# A helical minibinder against a DUF4399 domain

The surface that the binder covered was made almost entirely of loops, with hydrophobic side chains scattered among charged and polar ones. It belongs to our target, a DUF4399 domain-containing protein from Betaproteobacteria. Every structure and outcome here was computed, and nothing rests on a binding measurement.

The target sequence: MRPLRPLFACLLGLPLLLQAAPAPGDGFPKEARVYFIGLKDGDVLPPTFKVKFGLKGMGVRKANEDIFDRRTGHHHLLVDQGIVPKGDIIVFSEKHIHYGKGQTEATLTLPPGPHVLTMQFADGAHISYGPQLAASVRVVVEAAAPAAQPAGKP

The starting minibinder, 68 residues long: MARRLSIEDLSPEERRLFMRAYAENAEAGGKDAEGIRRRVRRIEDPEARLLKAFVEQNLERLQRLVRQ

Folding the sequences together gives this model.
């Protein structure tokens, strides 16, 4: 019989480590997060802009490397797509951008208008880590400026 | 059936079998999901029934994943 938390009031017969410790090799830290660096909701952006990917509590590795390592992965940027549920495959498409070389930044070109950008972390086999390791930001991409006017134009 | 299987639906052993098939296909330079499907179909373990269904249900997504 294994005494797990729901069973008892457990108690003193259950070592604190068993109650508090995560399962070895299968979970990722509760503090693990991804976040956009320099972008926030409501930002107005030129058609081409840089995005930077922040990460806490996990390591970046190339796609297809160490695919059994549950503590590493790589970033994906989803353009106008929702968070990918934990355990789901992140497809490769024009709206699902894979940073499989371990990139932590990229330059994007998007059409004018509102966009939702979702950063999704996934393991080496592109299996999503789910909502804890995802972040979204809503931005507006402005139309490209007309051709530059010569200097000194009144 | 009404909903697509995900890796969370697989047993730990089925997950390992999928990840191995994925890795072997990648090591072989495979650029399509047929290599993954072929490797999984060769598994004769009765536990692989959910695994085989997972790959079939996700084949289009796997094709979009590996086609770069």
């Amino acid at each position: 019989m294994r005494p797990l938390r729901p069973l008892f009031a457990c108690l003193l017969g259950l070592p604190l480590l068993l109650q508090a410790a995560p399962a070895p090799g299968d979970g990722f830290p509760k503090e693990a997060r991804v976040y956009f660096i320099g972008l926030k909701d409501g930002d107005v952006l030129p058609p081409t802009f840089k995005v930077k990917f922040g990460l806490k509590g996990m390591g970046v590795r190339k796609a297809n490397e160490d695919i059994f390592d549950r503590r590493t992965g790589h970033h994906h940027l989803l353009v106008d797509q929702g968070i990918v549920p934990k355990g789901d495959i992140i497809v490769f498409s024009e709206k699902h951008i894979h940073y499989g070389k371990g990139q932590t930044e990229a330059t994007l070109t998007l059409p004018p208008g509102p966009h939702v950008l979702t950063m999704q972390f996934a393991d080496g086999a592109h299996i999503s880590y789910g909502p804890q390791l995802a972040a979204s930001v809503r931005v507006v991409v402005e139309a490209a400026a007309p051709a530059a006017q010569p200097a000194g134009k009144p | 059936m009404a909903r697509r299987l995900s890796i969370e639906d697989l047993s730990p052993e089925e997950r390992r079998l999928f990840m191995r098939a994925y890795a072997e296909n990648a090591e072989a330079g495979g650029k399509d999901a047929e290599g993954i499907r072929r490797r999984v179909r060769r598994i004769e373990d009765p536990e692989a029934r959910l695994l085989k269904a997972f790959v079939e249900q996700n084949l289009e997504r796997l094709q979009r994943l590996v086609r770069q």

We will compare each variant with its parent, the best design up to that point. All mutations are in the binder, and target residues are identified as such.

## 1. Tyr22→Gln

We begin in helix 1 with Tyr22→Gln. The starting design had no reliable placement on the target, so the tyrosine had no assignable partners. The variant was predicted to bind worse. It could not be placed either, leaving no contacts to explain the difference.

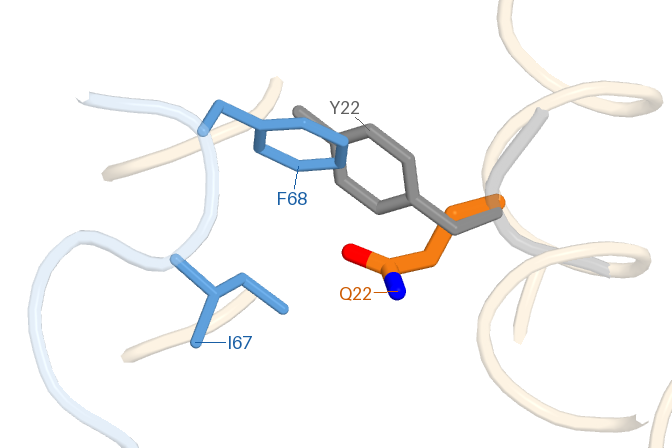
Tyr22→Gln near target Ile67 and Phe68, with the parent overlaid on the variant, the old side chain gray, the new one orange and target residues blue. Only one of the repeated predictions is pictured each time, with dashes for its possible hydrogen bonds; the description keeps to bonds found in a majority of the models.

## 2. Ser6→Thr

Ser6→Thr added a methyl group in the N-terminal loop, again without known partners. Predicted binding was better, and this became the parent. The binder now had a defined position, with Thr6 against target Gly87 and Asp88. The branched side chain may have steadied the loop.

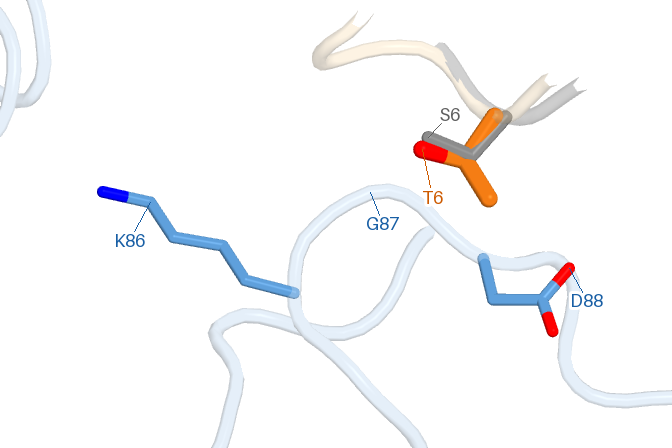
Ser6→Thr beside target Lys86, Gly87 and Asp88.

## 3. Arg4→Ala, Met19→Gly, Arg64→Val

Arg4→Ala changed the salt-bridge partner of target Asp88, and Met19→Gly a residue lying against target Ile67, Phe68 and Ala125. Arg64→Val, in helix 3, replaced one that touched target Val91 and shared a backbone hydrogen bond with target Phe92. The variant was predicted to bind far worse and had no dependable placement. Shortening these side chains probably removed too much support, though no single mutation can be blamed.

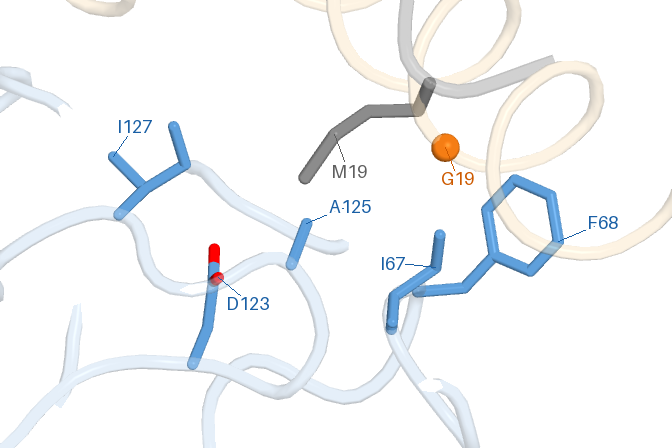
Met19→Gly near target Ile67, Phe68 and Ala125.

## 4. Arg15→Gln

Arg15→Gln neutralized a helix 1 residue close to another positive charge, target Arg70. This variant was predicted to bind much worse, and its position became uncertain. The contacts do not explain this, since relieving repulsion would ordinarily help.

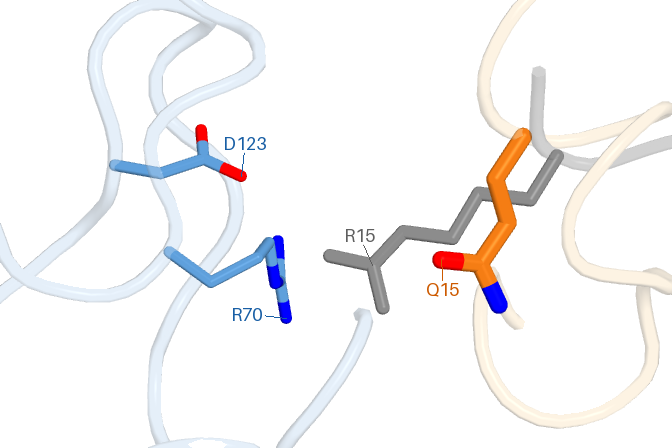
Arg15→Gln near target Arg70 and Asp123.

## 5. Glu8→Leu, Arg61→Trp

Next came Glu8→Leu with Arg61→Trp. The loop glutamate had touched target Lys86, near the like-charged target Asp26, while the helix 3 arginine rested on target Val91. Binding was predicted to be far worse, with no settled arrangement of the complex. Two hydrophobic replacements may have suited this partly charged surface poorly.

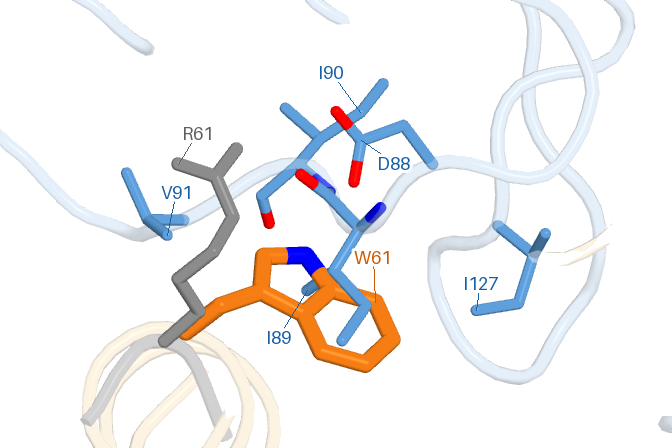
Arg61→Trp overlaid on the parent complex, near target Asp88, Ile89 and Val91.

## 6. Glu8→Arg, Phe54→Leu

Glu8→Arg reversed the charge near target Asp26 and Lys86, and Phe54→Leu shrank a helix 3 residue that grazed target Ile89. The pair was predicted to bind much worse than the parent, and the binder could not be positioned reliably. Repulsion from target Lys86 is one possibility, and weaker support within the binder another.

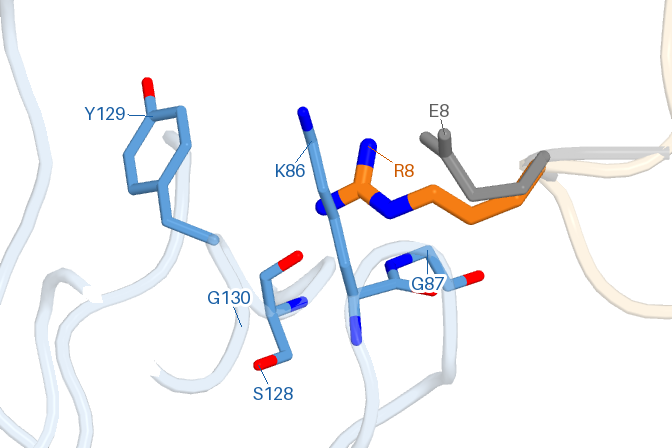
Glu8→Arg overlaid on the parent complex, near target Lys86 and Gly87.

## 7. Arg4→Lys, Arg15→Asp, Gln68→Ala

Arg4→Lys kept the charge facing target Asp88, Arg15→Asp reversed the one near target Arg70, and Gln68→Ala trimmed the last residue, which had touched target Phe92. Predicted binding was far worse, and no clear interface remained. Losing Arg15 may have been enough, as in variant 4.

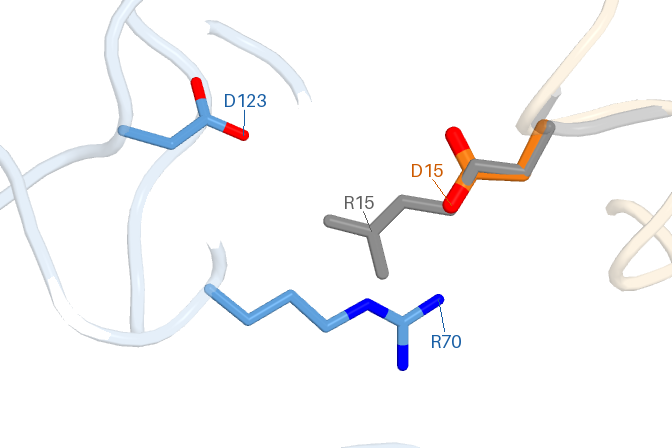
Arg15→Asp overlaid on the parent complex, near target Arg70 and Asp123.

## 8. Glu8→Asp, Arg61→Glu

Glu8→Asp shortened the side chain against target Lys86, while Arg61→Glu reversed the charge over target Val91. This combination was predicted to bind far worse and lacked a trustworthy placement. Glu61 might have been repelled by nearby target Asp88, although neither mutation was tried alone.

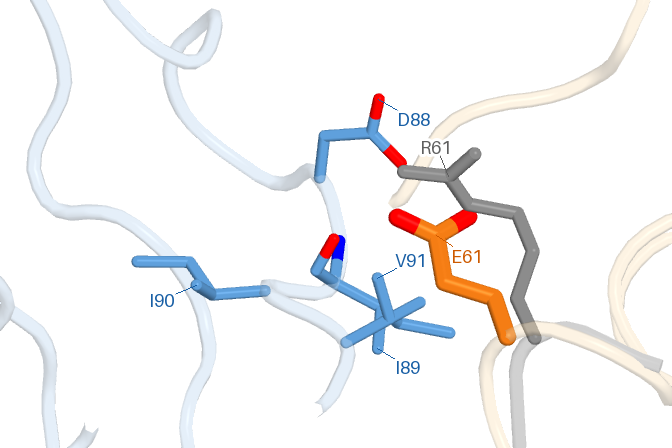
Arg61→Glu overlaid on the parent complex, near target Asp88 and Val91.

## 9. Ile7→Met, Met19→Tyr, Val55→Ala

Now consider Ile7→Met, Met19→Tyr and Val55→Ala. In the loop, Ile7 had touched target Gly87 and Ile127, making a backbone hydrogen bond to the glycine. Met19 had lain against target Ile67, Phe68 and Ala125, and Val55, in helix 3, had no lasting target contact. The variant was predicted to bind far better, and all three mutations were carried forward.

Met7 kept the same contacts, and Ala55 gained none. Tyr19 preserved methionine's packing, reached target Asp123, and hydrogen-bonded to target Arg70 and Asp123. A ring tipped with a hydroxyl plausibly suits a hydrophobic patch with a charged rim, though this variant did not isolate its contribution.

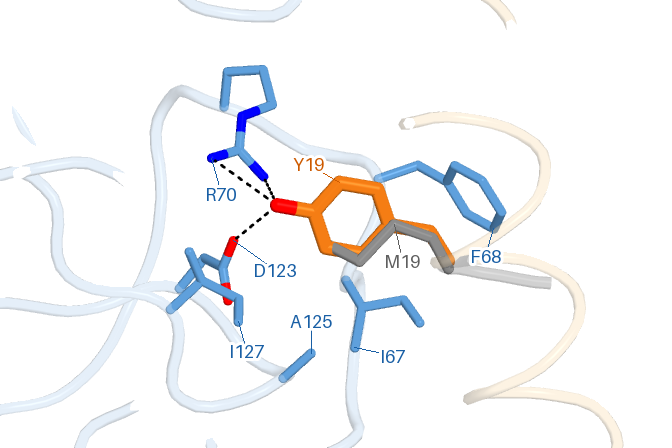
Met19→Tyr among target Ile67, Phe68, Arg70 and Asp123.

## 10. Leu65→Ala

Leu65→Ala cut back a helix 3 side chain that met target Ile89 and His126. The result was predicted to bind better and became the parent. Ala65 retained only target His126, and Thr6 lost touch with target Gly87. Perhaps the smaller residue let the helix settle more comfortably.

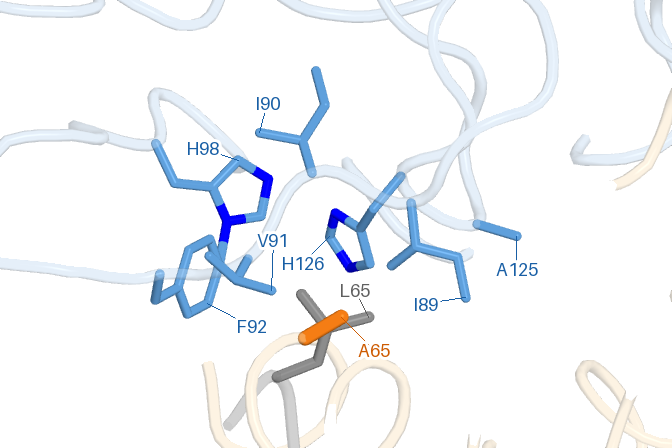
Leu65→Ala near target Ile89 and His126.

## 11. Arg64→Ala, Ala65→Leu

Arg64→Ala shortened the residue engaging target Val91 and Phe92, and Ala65→Leu restored leucine beside target His126. Together they were predicted to make binding much worse. Leu65 regained target Ile89, but Ala64 only brushed target Phe92, without the backbone hydrogen bond or the contact with target Val91. Both mutations probably contributed, given variant 10.

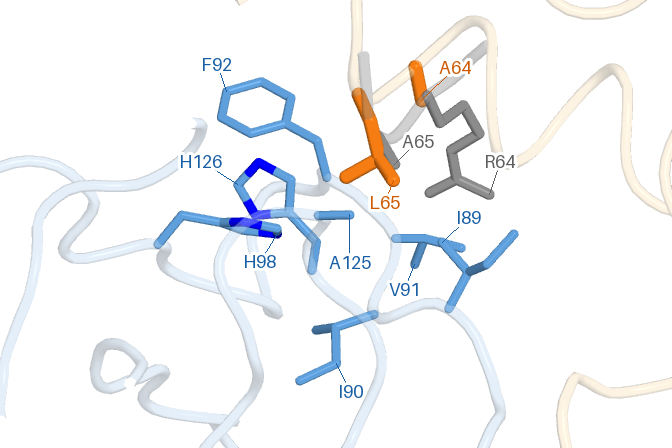
Arg64→Ala and Ala65→Leu near target Ile89, Val91, Phe92 and His126.

## 12. Tyr22→Gln

Tyr22→Gln returned in a parent where the tyrosine hydrogen-bonded to target Asn64 and His126 and nestled against target Asn64, Ile67 and Ala125. The variant was predicted to bind far worse, with no well-defined complex. Glutamine can form hydrogen bonds, but presumably lacked the ring's reach and broad surface.

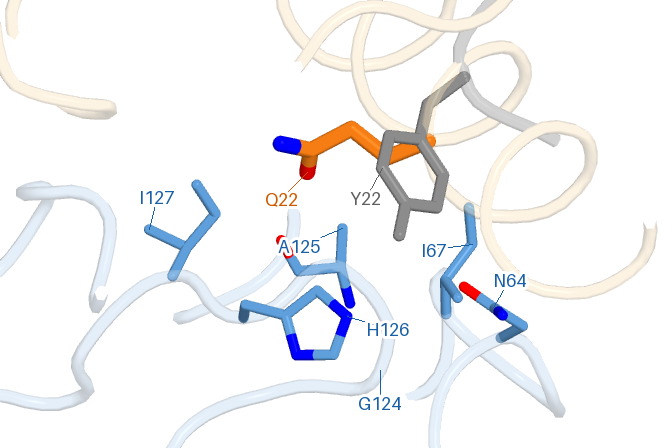
Tyr22→Gln overlaid on the parent complex, near target Asn64, Ile67 and His126.

## 13. Glu8→Tyr, Arg16→Lys, Arg64→Tyr

Glu8→Tyr changed the neighbor of target Lys86, Arg16→Lys a helix 1 residue skimming target Ala21 and Phe68, and Arg64→Tyr the partner of target Val91 and Phe92. Predicted binding was much worse.

Tyr8 hydrogen-bonded to target Asp26 and touched target Lys86 and Gly87, Thr6 regained target Gly87, and Lys16 still skimmed target Phe68. Tyr64 met target Phe92 but lost the backbone hydrogen bond and target Val91. Those losses, echoing variant 11, may have outweighed the added contacts.

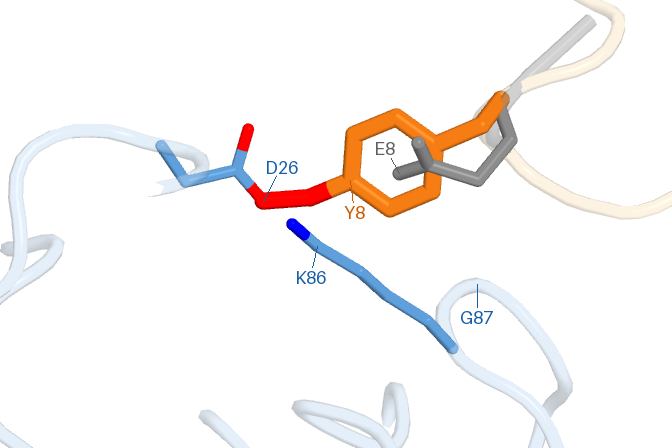
Glu8→Tyr beside target Asp26, Lys86 and Gly87.

## 14. Ala55→Val, Val66→Ile

Ala55→Val and Val66→Ile enlarged two helix 3 residues, neither in consistent contact with the target. This variant was predicted to bind better and took over as parent. Both positions stayed off the interface, but Phe18 in helix 1 now met target Ile127. Altered packing within the binder may have adjusted how its helices sat.

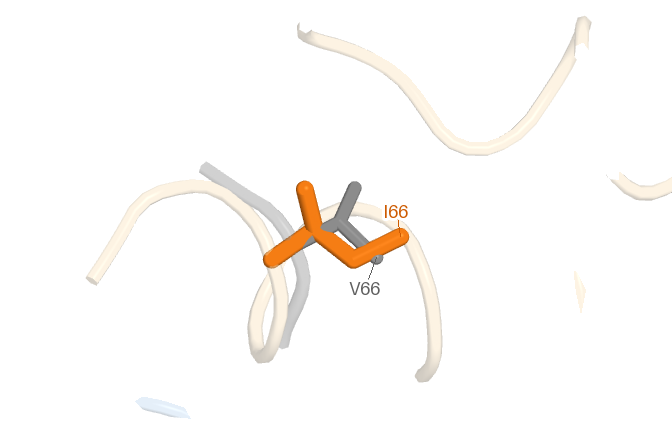
Val66→Ile, with no target residue close enough to draw.

## 15. Tyr19→Ile

Tyr19→Ile replaced the ring that lay against target Ile67, Phe68 and Ala125 and hydrogen-bonded to target Arg70 and Asp123. The design was predicted to bind worse. Of those partners, Ile19 kept only Ile67 and Phe68. Elsewhere, binder Arg20 gained target Phe68, and Tyr22 stopped packing against target Asn64. Hydrophobic contact alone apparently could not replace tyrosine's length and hydroxyl.

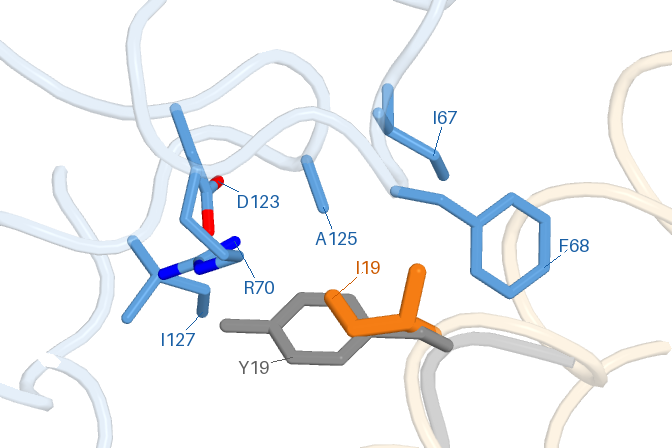
Tyr19→Ile among target Ile67, Phe68, Arg70 and Asp123.

## 16. Tyr22→Phe, Phe54→Ser, Asn58→Asp

Tyr22→Phe removed the hydroxyl from a residue hydrogen-bonded to target Asn64, while Phe54→Ser and Asn58→Asp changed two helix 3 residues resting on target Ile89. Binding was predicted to be far worse, and the binder's location became unclear. Both patches may have been weakened, so we cannot single out the hydroxyl.

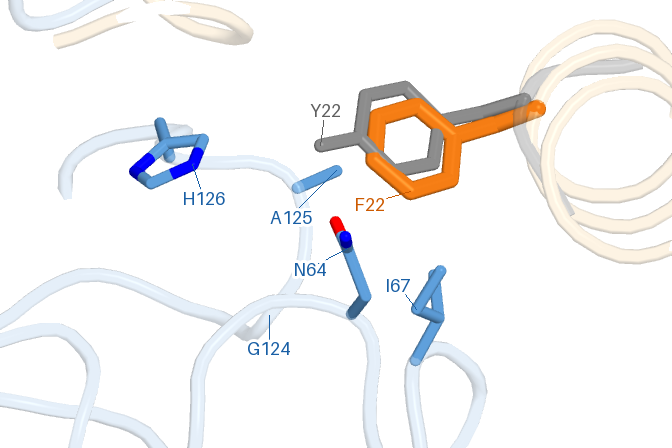
Tyr22→Phe overlaid on the parent complex, near target Asn64, Ile67 and Ala125.

## 17. Tyr22→Arg, Phe54→Trp, Leu62→Arg

Tyr22→Arg replaced the ring against target Asn64, Ile67 and Ala125, while Phe54→Trp and Leu62→Arg altered helix 3 neighbors of target Ile89. The variant was predicted to bind much worse and found no convincing placement. Added charge and bulk probably fitted these largely hydrophobic contacts poorly.

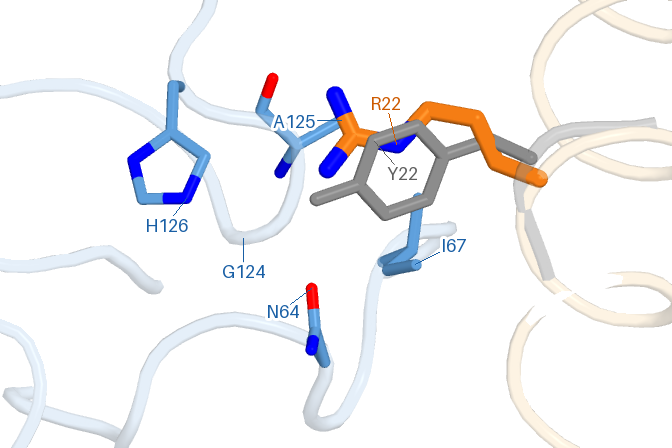
Tyr22→Arg overlaid on the parent complex, near target Asn64, Ile67 and Ala125.

## What this target wants from a binder

The best design was variant 14, predicted to bind far better than the start, with a confidently modelled interface. It carried Ser6→Thr, Ile7→Met, Met19→Tyr, Leu65→Ala and Val66→Ile.

Its sequence: MARRLTMEDLSPEERRLFYRAYAENAEAGGKDAEGIRRRVRRIEDPEARLLKAFVEQNLERLQRAIRQ

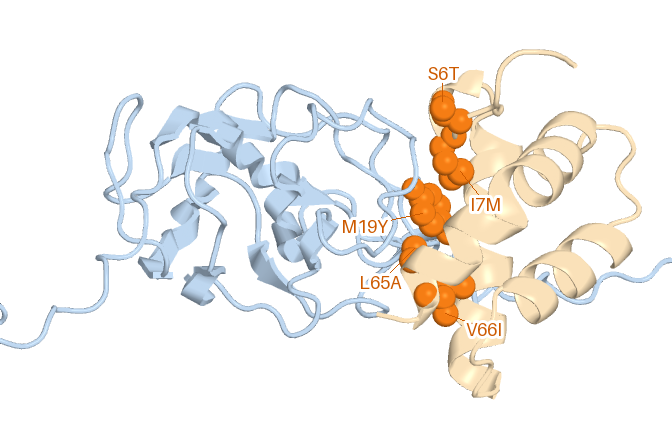
The final complex, with the target pale blue, the binder pale orange and side chains that differ from the start as orange spheres.

On helix 1, the predictions favored tyrosines at 19 and 22, combining packing around target Ile67 and Ala125 with hydrogen bonds to target Arg70, Asp123 and Asn64. In the loop they favored Thr6, alongside Arg4 paired with target Asp88 and a backbone hydrogen bond from position 7 to target Gly87.

On helix 3, the preferred design gathered Phe54, Asn58, Arg61 and Leu62 around target Ile89, with Arg61 also forming a salt bridge to target Asp88. It kept Arg64 against target Val91 and Phe92, and a small residue at 65.

The predictions argued against glutamine at 15 or 22 and isoleucine at 19. They also discouraged replacing Glu8, Phe54, Arg61 or Arg64, although that evidence came only from combined mutations.